Student: The target is a winged helix DNA-binding protein from a Nitrososphaerota archaeon.

Target sequence: MSKQKYRSEIGIVLDILNLLESGGQDGVIISAISRTANESYNSVNQRCQKLVKGGLITHERNSKNCRYAITEKGIKFAAVLRQFADTVKLLDIRY

Starting minibinder: PTSEELVEAALANLSGPPADRADNIARIAAAVERADDFSPDERRLGLAYLQLFRFDVEGPPAAIYREVLEDAAIVQRAMLQELRRQRAAQ

Structure prediction before any mutation:
């Protein structure tokens, strides 16, 4: 259970949603998401499109800056996902 | 329910009728809460895992939701196997 040859979907999705939560209504540009997720632009773009299809984030395309903002559904999902990840981490640390 | 039955029942719920999904997850969660032979750690982990499935239970699940839940199932199984191993040593 020690670490990490590959990034997990839980970790990557949670990192993105946490970043977007901190960005508030203004949202976050894709280059900042790429740096936080430690993923290439193409990988982050594909992942963000999946998150949009899931209703967890929105793409703000009506401005000169392409930004993503978290939805209310996304905030709720991040909270539940965070709780699961924290529970796993707590139990893993004890061993 | 056994730990493996919990994981399989929750994942199978994503493929089942949408109208039944919330009730099915609630039923499984109630069983975990009532099971006196679960350790506190096993109960905590199981309930946290089931909370993921209460989300987006209407209609077909979006691909990212299924991907995250399948990854969570892998993590859940590994942790439950370790907790079960430790209980068996008691």
């Amino acid at each position: 259970m020690s670490k990490q040859k590959y990034r997990s979907e839980i970790g990557i999705v949670l990192d993105i949603l946490n970043l977007l939560e901190s960005g508030g209504q203004d949202g976050v540009i894709i280059s900042a998401i790429s740096r936080t997720a430690n993923e290439s632009y193409n990988s982050v773009n594909q992942r963000c499109q999946k998150l949009v299809k899931g209703g967890l984030i929105t793409h703000e395309r009506n401005s000169k800056n392409c930004r993503y903002a978290i939805t209310e559904k996304g905030i709720k999902f991040a909270a539940v996902l965070r709780q699961f990840a924290d529970t796993v981490k707590l139990l893993d640390i004890r061993y | 329910p056994t730990s493996e039955e919990l994981v399989e029942a929750a994942l199978a719920n994503l493929s089942g009728p949408p109208a039944d999904r919330a009730d099915n997850i609630a039923r499984i969660a109630a069983a975990v809460e009532r099971a006196d032979d679960f350790s506190p750690d096993e109960r905590r982990l199981g309930l946290a895992y089931l909370q993921l499935f209460r989300f987006d239970v209407e209609g077909p699940p979006a691909a990212i939701y299924r991907e995250v839940l399948e990854d969570a199932a892998i993590v859940q199984r590994a942790m439950l196997q370790e907790l079960r191993r430790q209980r068996a040593a008691q």

Tutor: Every structure and outcome here reflects a computed view of the interface, with nothing measured in a lab.

Student: The first trial is Leu45Val+Ile64Asn. The binder's Leu45, on helix 3, touches target Leu91, and Ile64, on helix 4, touches target Lys50 and Leu51. Is predicted affinity enhanced over the starting design?

Tutor: No, greatly diminished. No reliable bound arrangement emerges, perhaps because two hydrophobic contacts are weakened at once. The start remains the parent, the design we build on.

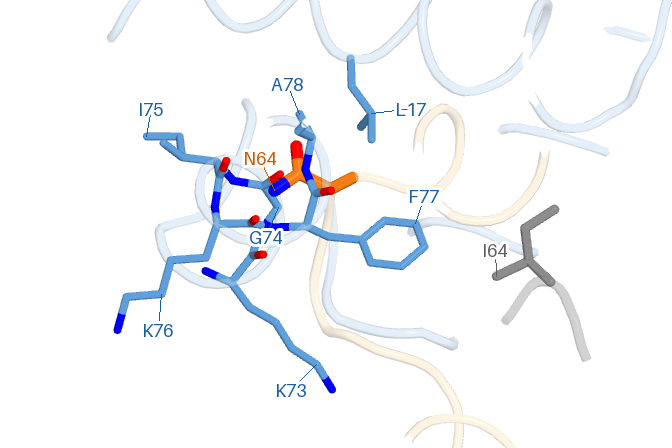
Ile64Asn overlaid on the parent's pose, old side chain gray and new orange, with target residues including Leu17, Lys73 and Phe77 in blue. Throughout, dashed lines are the polar contacts of just the one model drawn; a bond that most other predictions lack is treated as absent in the text.

Student: The binder's loop residue Ala62 grazes target Lys53 and Gly54. Is modelled binding impaired by Ala62Ser?

Tutor: Not at all; it's enhanced, and this becomes the parent. Serine only brushes target Gly54, while binder Glu67 gains contact with target Glu9. These contacts don't clearly explain the gain.

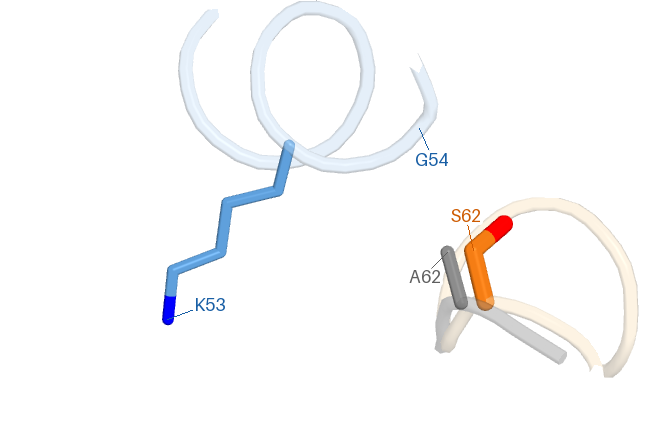
Ala62Ser beside target Lys53 and Gly54.

Student: Binder Leu52 rests against target Val80, Leu81 and Phe84, while binder Glu67 touches target Glu9 and forms a salt bridge with target Lys50. Does Leu52Lys+Glu67Trp raise, lower or preserve predicted binding?

Tutor: It lowers it sharply, leaving no dependable pose. Burying a charge in a hydrophobic patch and removing a salt bridge could both contribute.

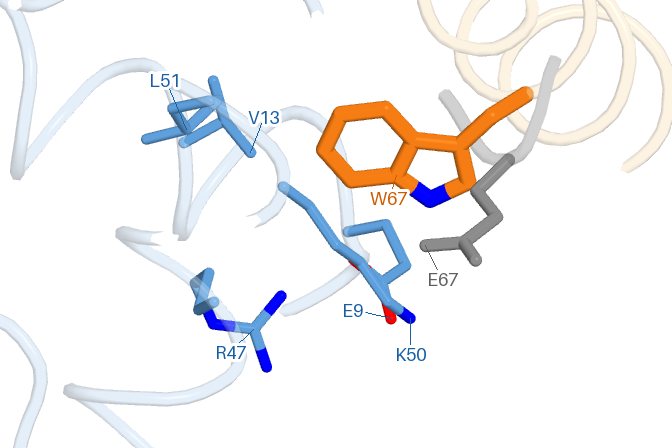
Glu67Trp with target Glu9, Val13, Arg47, Lys50 and Leu51.

Student: Binder Tyr49 lies against target Phe84, and binder Gln51 just reaches target Val80. What does Tyr49Ala+Gln51Tyr do to the computed interaction?

Tutor: It loosens it greatly. Both positions keep their neighbours, but binder Asp71 loses a hydrogen bond to target Ser8. Alanine may cover Phe84 too thinly, though neither change is tested alone.

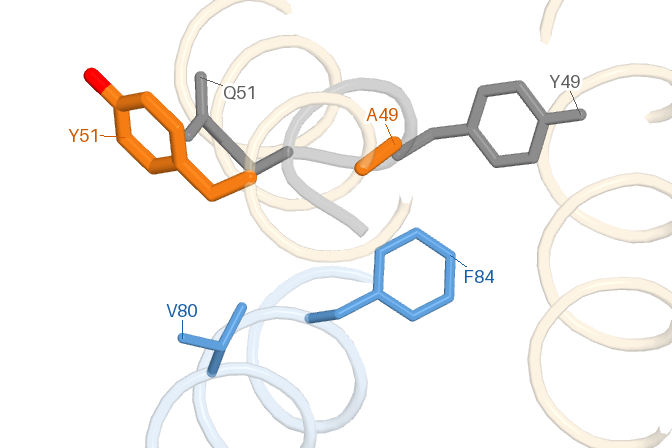
Tyr49Ala+Gln51Tyr with target Val80 and Phe84.

Student: Binder Asp71 hydrogen-bonds to the target's Ser8 and the backbone of its Glu9 and Ile10. Does Tyr49Leu+Asp71Ser, which also replaces the ring beside target Phe84, leave predicted binding intact?

Tutor: No, it impairs it. Leucine still meets Phe84, while serine touches target Tyr6 and Ile10 without those hydrogen bonds. Aspartate probably suits the backbone amides at the start of that target helix, but the missing ring may matter too.

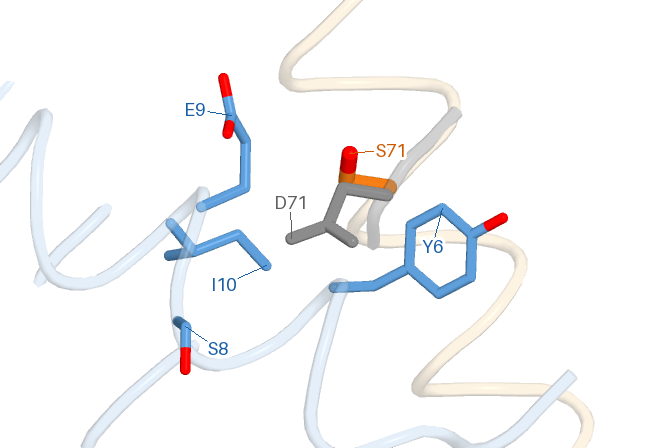
Asp71Ser with target Tyr6, Ser8, Glu9 and Ile10.

Student: Binder Ala48 sits against target Phe84 and Thr87. Could Ala48Thr cost some predicted grip?

Tutor: Yes, the grip loosens. Threonine meets target Gln83 and Phe84. Contacts rearrange elsewhere, and binder Asp56 loses its salt bridge to target Lys73, suggesting that this parent accommodates the branched side chain poorly.

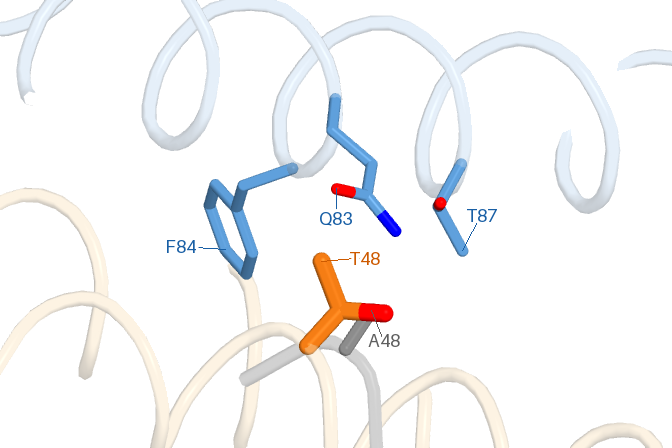
Ala48Thr with target Gln83, Phe84 and Thr87.

Student: On helix 3, Asp41 touches target Leu91 and pairs with target Arg94, while binder Glu42 has no steady partner. Does Asp41Leu+Glu42Gln show enhanced predicted affinity over the parent?

Tutor: Yes, enhanced, and both changes carry forward. The pose shifts, leucine lies against target Thr87, Leu90 and Leu91, and glutamine skims Leu91. This largely nonpolar stretch may reward hydrophobic contact more than a salt bridge, although the credit belongs to the pair.

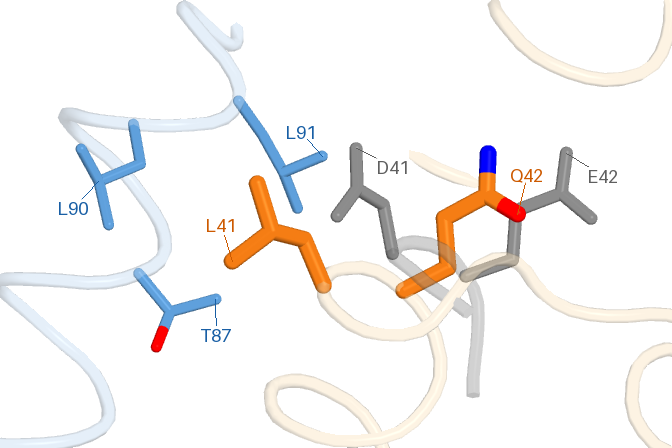
Asp41Leu+Glu42Gln with target Thr87, Leu90 and Leu91, the old binder overlaid on the new pose.

Student: Binder Ile64 now nestles among target Val13, Lys50 and Leu51, and binder Glu67 still pairs with Lys50. Is modelled binding impaired by Ile64Phe+Glu67Asn?

Tutor: Yes, impaired. Phenylalanine keeps target Val13 and Leu51, and asparagine touches target Glu9, but neither holds Lys50. Either the added bulk or the lost charge could be responsible.

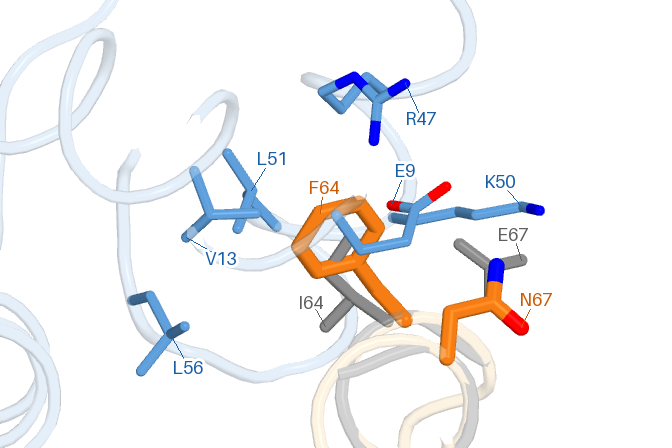
Ile64Phe+Glu67Asn with target residues including Glu9, Val13, Lys50 and Leu51.

Student: Ile74, on binder helix 4, leans on target Tyr95. Indicate whether Ile74Pro raises, lowers or preserves expected binding.

Tutor: It lowers it. Proline makes no lasting target contact and, lacking a backbone amide hydrogen, probably disturbs the helix.

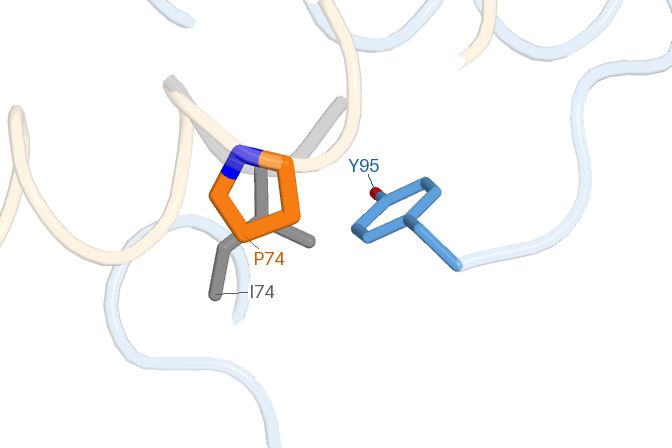
Ile74Pro with target Tyr95.

Student: Binder Ala48 and Tyr49 both touch target Phe84. Say what Ala48Thr+Tyr49Phe does to the predicted interaction.

Tutor: It tightens it, giving a new parent. Both residues keep Phe84, and threonine adds target Gln83. Since threonine alone hurts the earlier parent, the difference may come from removing the tyrosine hydroxyl, from the shifted pose, or both.

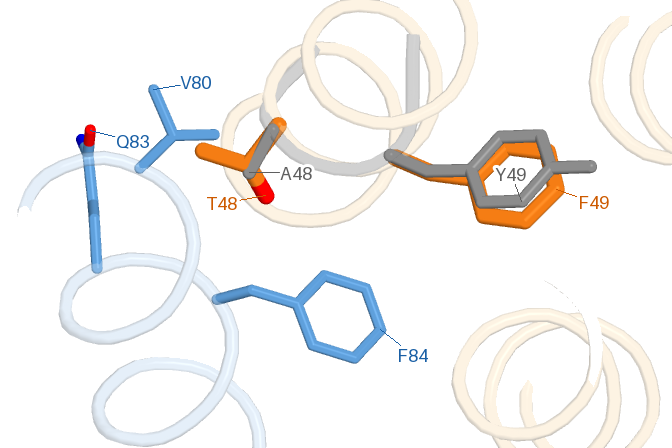
Ala48Thr+Tyr49Phe with target Val80, Gln83 and Phe84.

Student: Binder Ile64 contacts target Val13, Lys50 and Leu51, and binder Ile74 contacts target Tyr95. Does Ile64Asn+Ile74Glu leave computed binding intact?

Tutor: No, it impairs it. Glutamate still reaches Tyr95, but asparagine keeps only Lys50. A polar side chain likely suits target Val13 and Leu51 poorly, though the glutamate may share the blame.

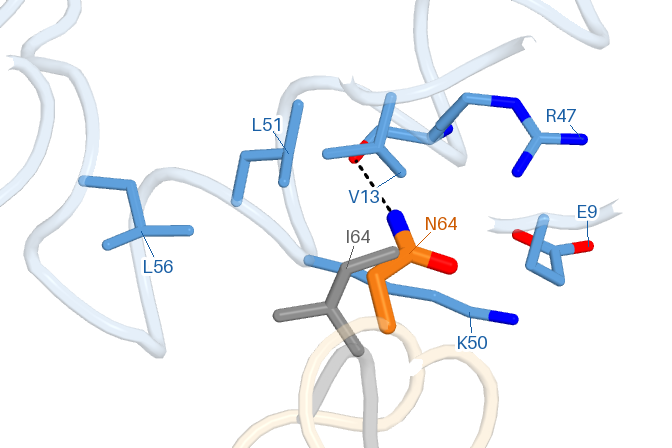
Ile64Asn with target residues including Val13, Lys50 and Leu51.

Student: Could Ile64Phe alone, replacing the isoleucine in that same pocket, cost the binder some modelled grip?

Tutor: Yes, the grip loosens. The ring keeps the old partners and adds target Leu56 and Phe77, but the binder's nearby loop loses hydrogen bonds to target Lys73 and Lys50. The extra bulk may push that loop away.

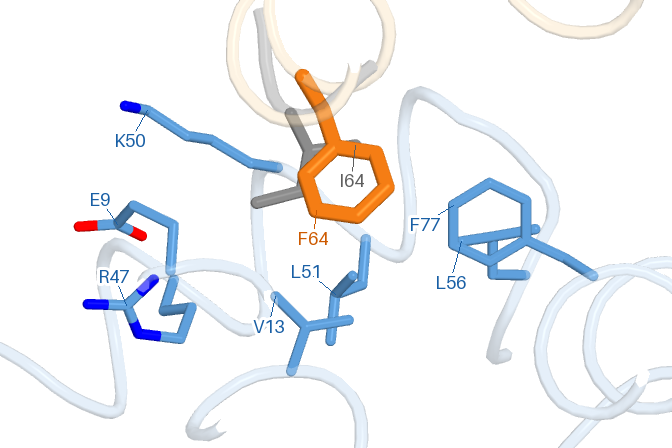
Ile64Phe with target residues including Val13, Leu51, Leu56 and Phe77.

Student: On helix 4, Tyr65 touches the target's Gly54, Leu56 and Phe77, and hydrogen-bonds to its Lys73 and Gly54 backbone. Does Tyr65Asp enhance predicted affinity?

Tutor: No, it's greatly diminished. Aspartate hardly reaches Leu56 and Phe77 and makes neither hydrogen bond. Tyrosine seems to fit because its ring covers nonpolar surface while its hydroxyl reaches polar partners.

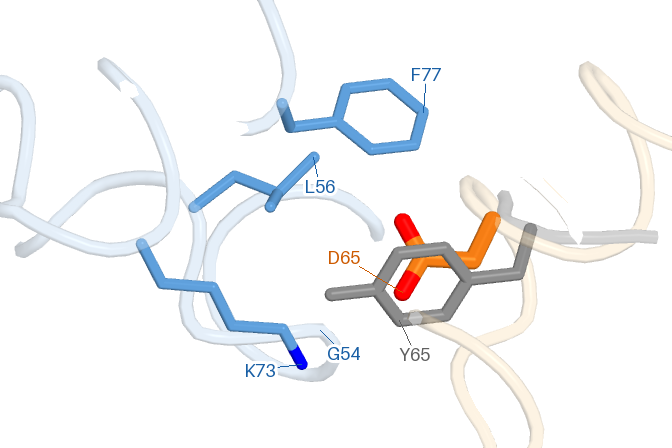
Tyr65Asp with target Gly54, Leu56, Lys73 and Phe77.

Student: Binder Thr48 rests on target Gln83 and Phe84. Is expected binding impaired by Thr48Pro?

Tutor: Yes, severely. Proline keeps both neighbours, but binder Leu41 loses target Thr87, Leu90 and Leu91. A distortion of helix 3 could explain that distant loss.

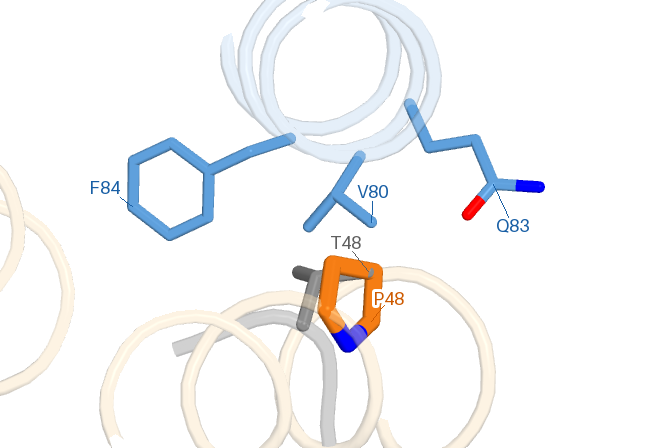
Thr48Pro with target Val80, Gln83 and Phe84.

Student: Binder Phe55 lies against target Lys73, Lys76 and Phe77, and binder Glu67 bridges to target Lys50. Does Phe55Trp+Glu67Asp raise, lower or preserve predicted binding?

Tutor: It roughly preserves it, so the parent stays. Tryptophan has the same partners and aspartate keeps the salt bridge, probably because each retains the old residue's chemistry.

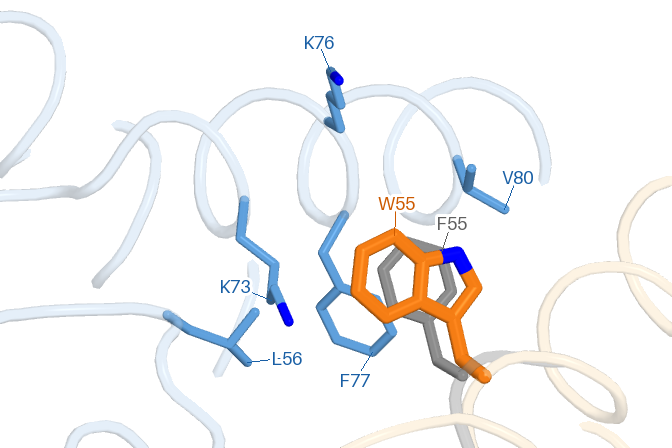
Phe55Trp with target residues including Lys73, Lys76 and Phe77.

Student: Alongside that bridge from Glu67, binder Asp71 touches target Ser8, Glu9 and Ile10, hydrogen-bonding to the Glu9 backbone. What does Glu67Ile+Asp71Ala do to the modelled interaction?

Tutor: It loosens it greatly. The pose shifts, placing isoleucine against target Val13, Phe77 and Leu81, and alanine against target Phe84. The acidic pair likely helps hold helix 4 in position.

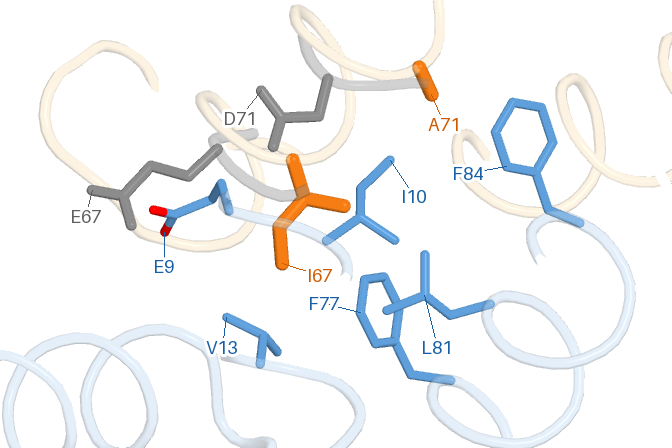
Glu67Ile+Asp71Ala with target residues including Glu9, Val13, Phe77 and Phe84, the old binder overlaid on the new pose.

Student: Which design is best overall?

Tutor: The one carrying Asp41Leu+Glu42Gln+Ala48Thr+Tyr49Phe+Ala62Ser, which has a confidently modelled interface and is predicted to bind far better than the start.

Final sequence: PTSEELVEAALANLSGPPADRADNIARIAAAVERADDFSPLQRRLGLTFLQLFRFDVEGPPSAIYREVLEDAAIVQRAMLQELRRQRAAQ

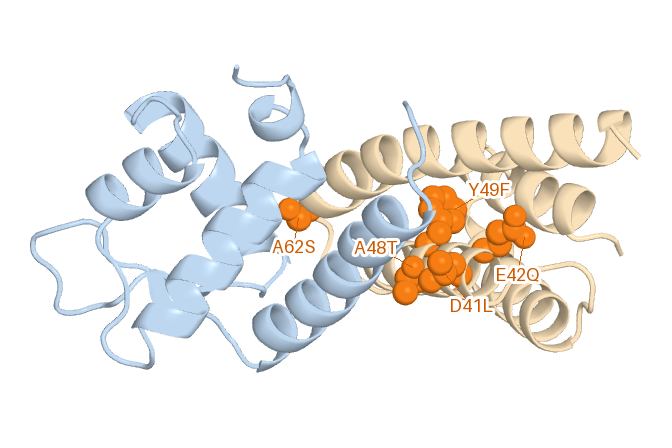
The final complex, target pale blue and binder pale orange, with side chains that differ from the start as orange spheres.

Student: What does this target want from a binder?

Tutor: The predictions favor a hydrophobic face on helix 3, with leucines at 41, 45 and 52 and aromatic rings at 49 and 55, covering the target helix from Lys73 to Leu91. Threonine at binder position 48 depends on context, and serine is preferred to alanine at 62.

On helix 4, they favor Ile64 against target Val13 and Leu51, Tyr65 reaching target Gly54 and Lys73, and Ile74 on target Tyr95. They also favor an acid at 67 for target Lys50, and Asp71 for the target backbone at Glu9. Several of these preferences rest on paired changes, so they are less certain individually.

They argue against proline in either helix, a buried charge at 52, a polar or bulkier residue at 64, and removing the binder's polar anchors at 65, 67 and 71.